# Side-chain replacements in a minibinder against a TRAM domain-containing protein

The target is a TRAM domain-containing protein from Sphingomonadaceae.

Target sequence: MDERLKTLQAQIIADQLAFNQATVGKRTRVLIEKPGRKPGQLVGKSPWLQSVHVYADGARIGDMIDVDIVSAGPNSLAGELTTRKEAA

Starting binder: SERERMLSLIKMAKEVMIEFDKELKKSKAPDAKEKRKKVRAYLKILDKLESEAIEAYYEKDAEEILMRLYNKLLRVGRKFVKMMTRWLEENQ

Folding the sequences together gives this model.
Amino acid sequence: MDERLKTLQAQIIADQLAFNQATVGKRTRVLIEKPGRKPGQLVGKSPWLQSVHVYADGARIGDMIDVDIVSAGPNSLAGELTTRKEAA
Amino acid sequence: SERERMLSLIKMAKEVMIEFDKELKKSKAPDAKEKRKKVRAYLKILDKLESEAIEAYYEKDAEEILMRLYNKLLRVGRKFVKMMTRWLEENQ
């Protein structure tokens, strides 16, 4: 692959990962758009238009659900339904 | 900062896109003019993203705006790299 394209691609991958990782630990509303690849898995969009995968059997397309972002990759975030205790 | 990271990536991407625009201008490949049009369209998008990122600093919802712009920048960058990598593989 061309060295200029390789360098740019590496920077894009690093920046995408950093962007997604900065979201880890946040609670956000996710608009559910479609089923995921695994049973009970759904895919939605964060307010910042990142793809969020969450296991939320029972939620439906079009639902706005509260999700805790627990991990991130370059292409998507992993969320969990809000089961985390609120800080008091 | 995310704004600084975004602007740095825009600068890097524009430099690479300008270089490929020049190479496509010189190319005799049958689709070089079409690809050149796409590269110039990407450059215009980057100019707009840069302007919007600078202007967003003064907005109430600056963080949300910047994050949306950054996601679009990353997508445009990926599309450009994919397109040019494939074009080089087909025309070398």
């Amino acid at each position: 692959m061309d060295e200029r394209l390789k360098t740019l691609q590496a920077q894009i991958i690093a920046d995408q990962l950093a962007f997604n990782q900065a979201t880890v630990g946040k609670r956000t509303r996710v608009l559910i758009e479609k089923p995921g690849r695994k049973p009970g898995q759904l895919v939605g969009k964060s307010p910042w238009l990142q793809s969020v995968h969450v296991y939320a059997d029972g939620a439906r397309i079009g639902d706005m659900i509260d999700v805790d972002i627990v991990s991130a990759g370059p292409n998507s975030l992993a969320g969990e339904l809000t089961t985390r205790k609120e800080a008091a | 900062s995310e704004r600084e990271r975004m602007l740095s990536l825009i600068k890097m991407a524009k430099e690479v896109m300008i270089e490929f625009d020049k190479e496509l201008k010189k190319s005799k490949a049958p689709d070089a003019k079409e690809k050149r049009k796409k590269v110039r369209a990407y450059l215009k998008i980057l100019d707009k993203l840069e302007s919007e990122a600078i202007e967003a600093y003064y907005e109430k919802d600056a963080e949300e705006i910047l994050m949306r712009l950054y996601n679009k920048l990353l997508r445009v960058g990926r599309k450009f790299v994919k397109m040019m990598t494939r074009w080089l593989e087909e025309n070398q």

All structures and binding effects here were computed rather than measured, and may be mistaken.

## 1. Glu19Ser and Phe20Tyr

In the binder's first helix, Glu19 formed a salt bridge with target Arg4, while Phe20 lay against target Arg4 and Leu5. Replacing both likely left complex formation unaffected. Ser19 hardly reached Arg4, but Tyr20 hydrogen-bonded to target Asp2, perhaps offsetting the lost bridge.

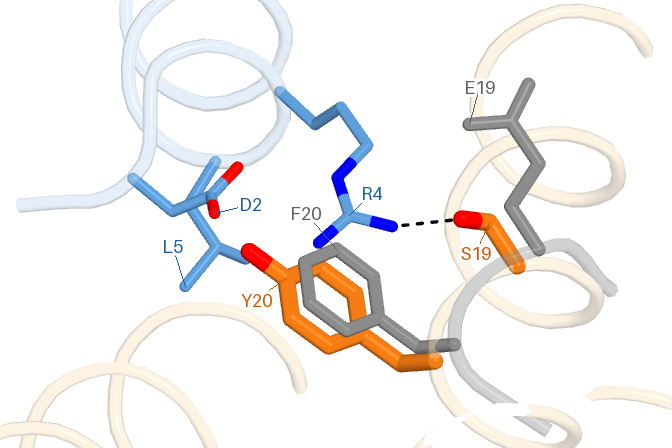
Phe20Tyr and Glu19Ser near target Asp2, Arg4 and Leu5, with old side chains gray, new ones orange and target residues blue. Dashes in these pictures mark polar contacts in a single prediction; the text follows the consensus of the predictions, so the two can differ.

## 2. Glu2Phe, Phe20Met and Leu88Ala

Binder Glu2, in a loop, grazed target Ala22; Phe20 touched target Arg4 and Leu5, and Leu88, in the third helix, target Asp2. The mutant was predicted to perform on par with the parent sequence. Phe2 found target Phe19, Met20 shifted to Asp2, and Ala88 lost contact. Gains and losses may have cancelled.

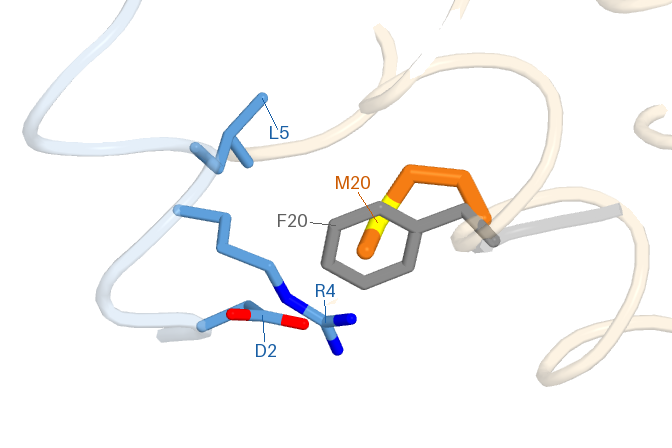
Phe20Met near target Asp2, Arg4 and Leu5.

## 3. Met12Gln and Gly77Ala

Binder Met12 rested on target Leu8 and Gln11, and Gly77 scarcely met target Ile12. Together the replacements were affinity-neutral in the model. Gln12 kept both partners, suggesting room for polarity there, and Ala77's methyl reached Ile12 without evident benefit.

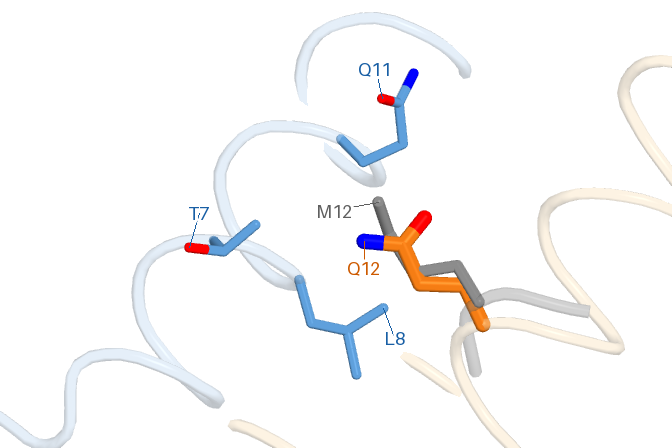
Met12Gln beside target Thr7, Leu8 and Gln11.

## 4. Glu63Lys and Tyr70Met

On the binder's third helix, Glu63 paired with target Lys26, while Tyr70 hydrogen-bonded to target Asp15 and leaned on target Phe19. The replacements likely made little difference to complex formation. Lys63 lost the salt bridge; Met70 covered Asp15 and Phe19 without a hydrogen bond. Either both polar links were dispensable or methionine compensated.

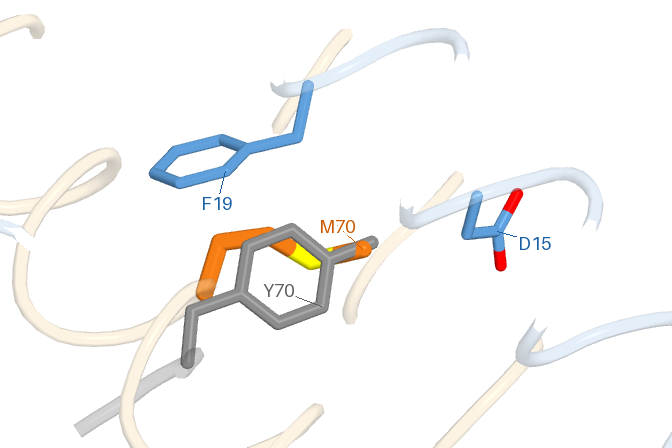
Tyr70Met beside target Asp15 and Phe19.

## 5. Phe20Met, Asn71Asp, Leu74Phe and Arg78Glu

Binder Leu74 sat among target Ile12, Asp15, Gln16 and Phe19, flanked by Asn71 on target Phe19 and Arg78 on target Ile12 and Gln16. Binder Phe20 touched target Arg4 and Leu5. Predicted performance roughly matched the parent sequence. Met20 kept its partners, Asp71 moved to target Leu49, Phe74 lost Ile12, and Glu78 made no hydrogen bond to Gln16. The contacts do not explain this tolerance.

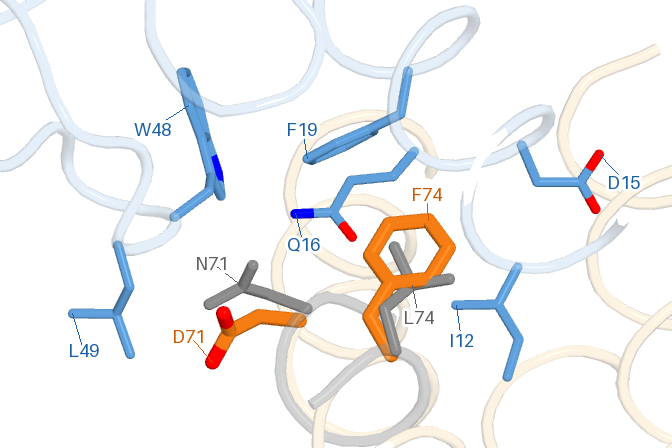
Leu74Phe and Asn71Asp amid target Ile12, Asp15, Gln16, Phe19, Trp48 and Leu49.

## 6. Ala13Val, Val16Ile, Glu19Trp and Leu88His

Binder Ala13 and Val16 shared target Leu8, Glu19 bridged to target Arg4, and Leu88 touched target Asp2. The combination reduced predicted affinity. Ile16 held Leu8, but Val13 barely did. Trp19 traded the bridge for target Met1, and His88 hydrogen-bonded to Asp2. Since Ser19 had been tolerated, added bulk seemed a likelier cause than the lost charge alone.

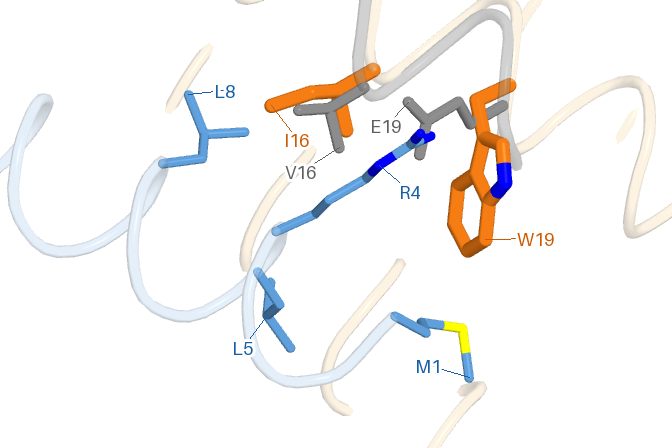
Val16Ile and Glu19Trp near target Met1, Arg4, Leu5 and Leu8.

## 7. Ala13Met, Arg68Met and Asn71Gly

Binder Ala13 touched target Leu8, Arg68 brushed target Trp48, and Asn71 lay on target Phe19. These replacements likely favored complex formation, and the mutant became the parent sequence. Met13 stayed on Leu8, Met68 settled against Trp48, and Gly71 largely withdrew. Flexible, nonpolar methionine plausibly suited the indole better than arginine, though no replacement was tested alone.

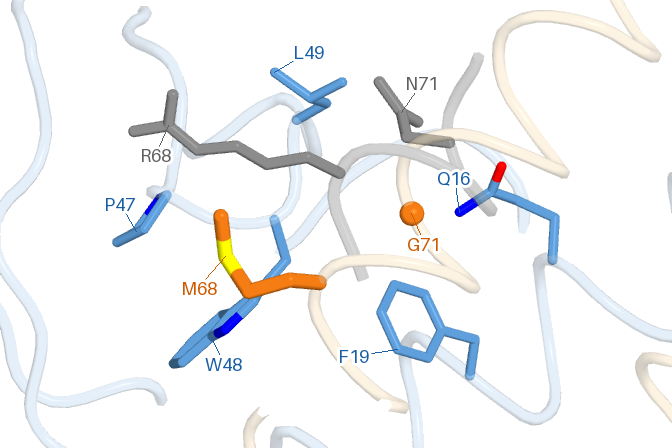
Asn71Gly and Arg68Met near target Gln16, Phe19, Pro47, Trp48 and Leu49.

## 8. Leu9Ile and Leu74Phe

Binder Leu9 now only skimmed the target's first helix, while Leu74 contacted target Asp15, Gln16 and Phe19. The mutant was predicted to perform worse than the parent sequence. Ile9 engaged target Gln11, Ile12 and Asp15, and Phe74 kept leucine's partners. As in the earlier Phe74 mutant, binder Tyr70 lost its hydrogen bond to Asp15. That mutant had held level, so any crowding by the ring probably depended on its neighbors.

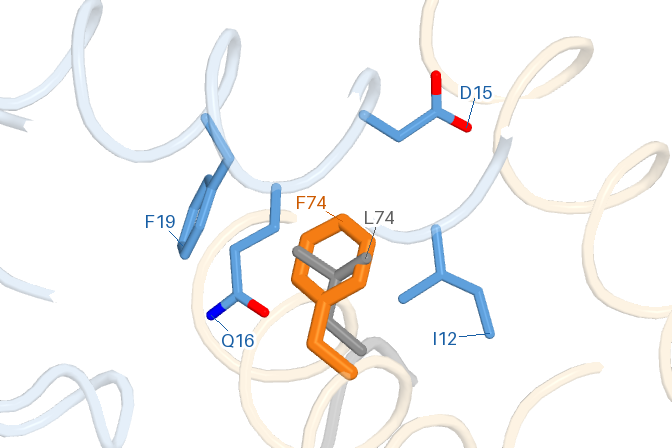
Leu74Phe among target Ile12, Asp15, Gln16 and Phe19.

## 9. Leu74Tyr and Val81Thr

Binder Leu74 lay on target Asp15, Gln16 and Phe19, and Val81 on target Leu5, Leu8 and Gln9. The pair sharply reduced predicted affinity. Both new residues kept those partners, but binder Met67 left target Lys26, Met68 left target Trp48, and Tyr70 lost its hydrogen bond. Tyrosine may have displaced the helix, while threonine put a hydroxyl against two leucines.

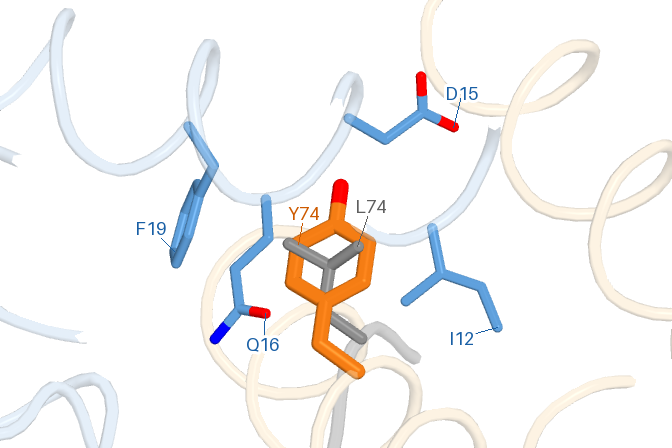
Leu74Tyr among target Ile12, Asp15, Gln16 and Phe19.

## 10. Tyr70Arg and Arg75Glu

Binder Tyr70 hydrogen-bonded to target Asp15 and touched target Phe19; Arg75 grazed target Leu49. The replacements likely promoted complex formation, and both entered the parent sequence. Arg70 kept Phe19 but formed no salt bridge with Asp15, and Glu75 rested on Leu49. That extra packing may have helped, but the tyrosine's hydrogen bond was apparently unnecessary.

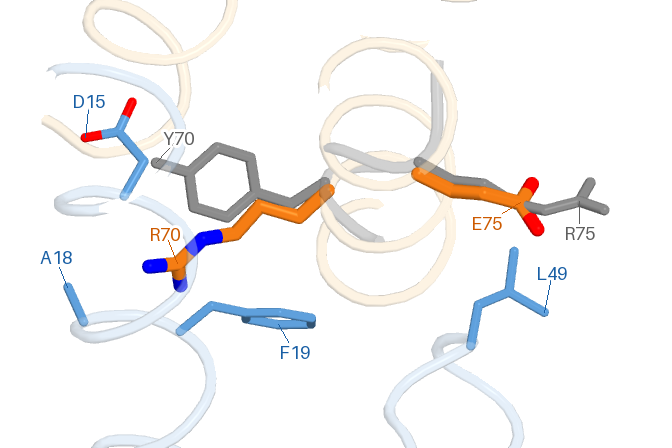
Tyr70Arg and Arg75Glu near target Asp15, Ala18, Phe19 and Leu49.

## 11. Leu74Tyr and Leu88Ile

Binder Leu74 still met target Asp15, Gln16 and Phe19, whereas Leu88 hardly reached target Leu5. In the model, the mutant performed below the parent sequence. Tyr74 retained the same partners and Ile88 remained peripheral. Suspicion fell on the tyrosine's size, although the contacts showed no clear defect.

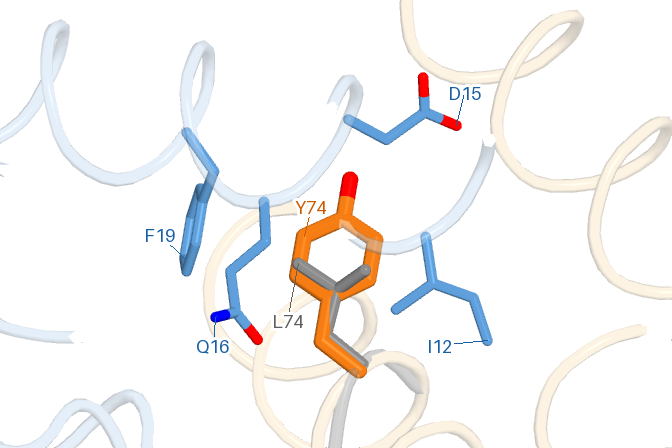
Leu74Tyr beside target Ile12, Asp15, Gln16 and Phe19.

## 12. Met68Arg, Arg70Tyr and Leu74Tyr

Binder Met68 covered target Pro47 and Trp48, Arg70 touched target Phe19, and Leu74 occupied its usual site. Predicted affinity fell steeply. Tyr74 kept its contacts, but Arg68 and Tyr70 barely met the target, and binder Met67 and Glu75 lost target Lys26 and Leu49, respectively. This stretch of helix seemed to have loosened, consistent with undoing earlier gains while adding bulk.

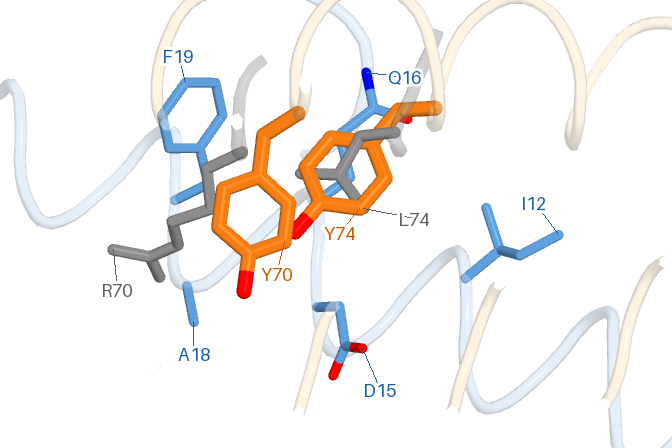
Leu74Tyr and Arg70Tyr near target Ile12, Asp15, Gln16, Ala18 and Phe19.

## 13. Glu19Trp, Gly77Phe and Leu88Trp

Binder Glu19 touched target Met1 and bridged to target Arg4; Gly77 and Leu88 lay just within reach of target Ile12 and Leu5, respectively. The replacements likely disfavored complex formation strongly. The complex could not be modelled reliably, leaving no contacts to interpret. A phenyl ring in glycine's narrow space was one plausible obstacle.

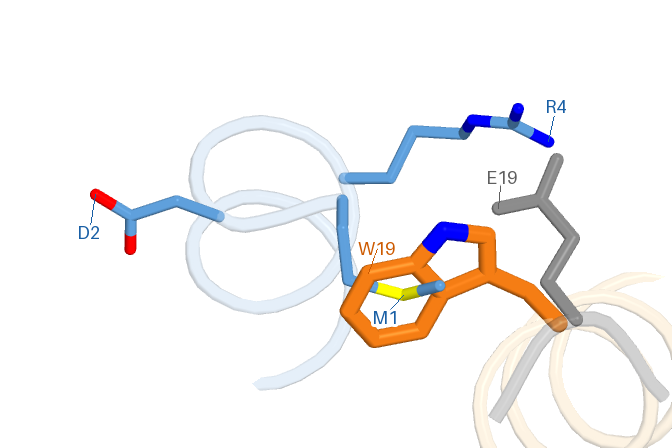
Glu19Trp, with the mutant superposed on the parent's pose, near target Met1, Asp2 and Arg4.

## 14. Arg5Pro, Lys37Ala, Arg70Met and Arg78Lys

Binder Arg5 brushed target Asp15, and Lys37, in the second helix, had no stable target partner. Arg70 touched target Phe19 and Arg78 hydrogen-bonded to target Gln16. The mutant was predicted to outperform the parent sequence and succeeded it. Met70 covered both Asp15 and Phe19, Lys78 preserved the hydrogen bond, and Pro5 and Ala37 made no lasting contact. Methionine's broader packing may have contributed, though it had brought no net gain alongside Glu63Lys.

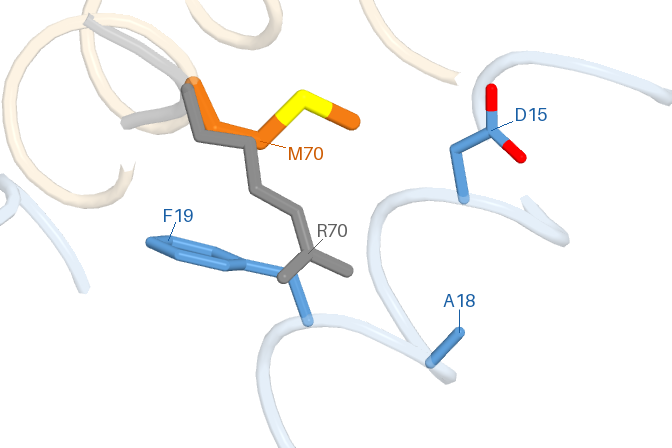
Arg70Met beside target Asp15, Ala18 and Phe19.

## 15. Val16Trp and Met70Arg

Binder Val16 sat against target Arg4 and Leu8, and Met70 against target Asp15 and Phe19. The changes lowered predicted affinity. Trp16 added target Met1 and Leu5 and a hydrogen bond to the Arg4 backbone, while Arg70 gave up Asp15. That loss, or strain from accommodating the indole, may have outweighed the added contacts.

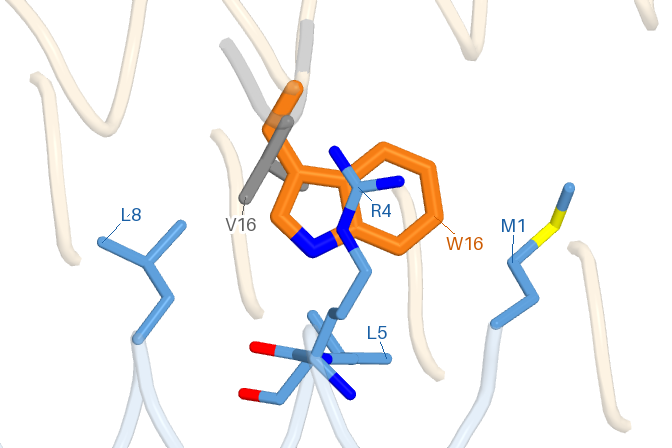
Val16Trp among target Met1, Arg4, Leu5 and Leu8.

## 16. Ile54Phe, Leu74Tyr and Lys78Gln

Binder Ile54, in the second helix, made no regular target contact. Leu74 lay on target Asp15, Gln16 and Phe19, and Lys78 hydrogen-bonded to Gln16. The replacements likely hindered complex formation severely. Tyr74 and Gln78 kept these interactions and Phe54 gained none, but binder Glu63 lost its bridge to target Lys26 and Met70 left Asp15. Tyrosine may again have disturbed its neighbors.

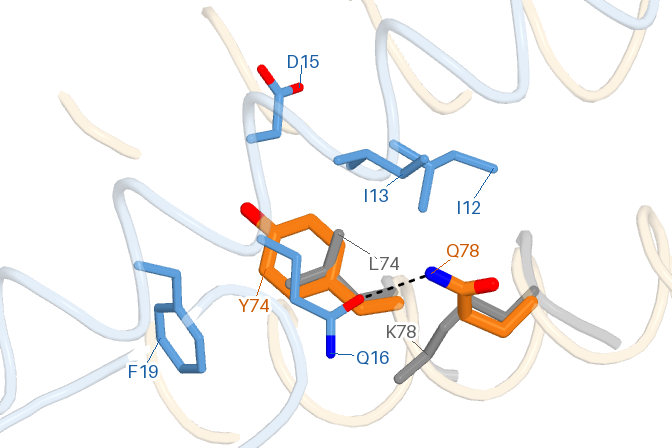
Leu74Tyr and Lys78Gln near target Ile12, Ile13, Asp15, Gln16 and Phe19.

## What the predictions favor

Mutant 14 was the best design, with a confidently modelled interface and far better predicted binding than the start. It carried Arg5Pro, Ala13Met, Lys37Ala, Arg68Met, Tyr70Met, Asn71Gly, Arg75Glu and Arg78Lys.

Final binder: SEREPMLSLIKMMKEVMIEFDKELKKSKAPDAKEKRAKVRAYLKILDKLESEAIEAYYEKDAEEILMMLMGKLLEVGKKFVKMMTRWLEENQ

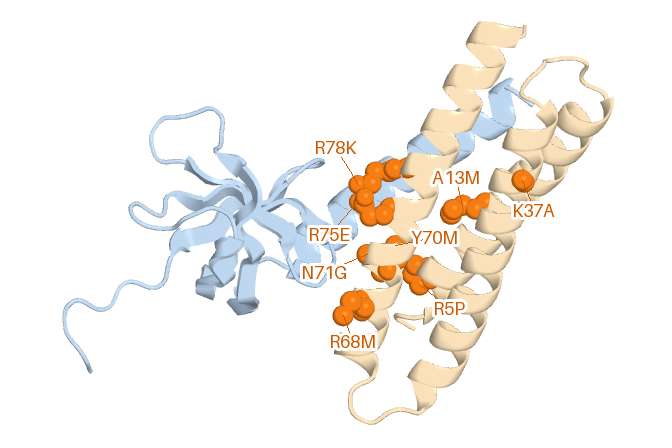
The final complex, with the target pale blue, the binder pale orange and side chains differing from the start as orange spheres.

The predictions favored mostly nonpolar cover along the target's first helix. Binder Met12, Met13, Val16, Phe80 and Val81 surrounded target Leu8, with Val81 and Met84 on target Leu5. Further along, binder Met67, Met70 and Leu74 enclosed target Phe19, and Glu64 and Met67 met target Trp48. Methionine at binder position 68 and glycine at 71 accompanied a predicted gain.

Polar partners completed the interface: binder Glu19 with target Arg4, Glu63 with target Lys26, and a hydrogen-bond donor at 78 with target Gln16. Each could be lost in some combination without a predicted penalty.

The clearest thing to avoid was tyrosine at binder position 74: every mutant carrying it fared worse, although it always came with other replacements. Large aromatics at 16, 19, 77 and 88, and threonine at 81, also appeared only in poorer mutants. The models favored moderately sized aliphatic side chains at the center of this interface, with leucine at 74.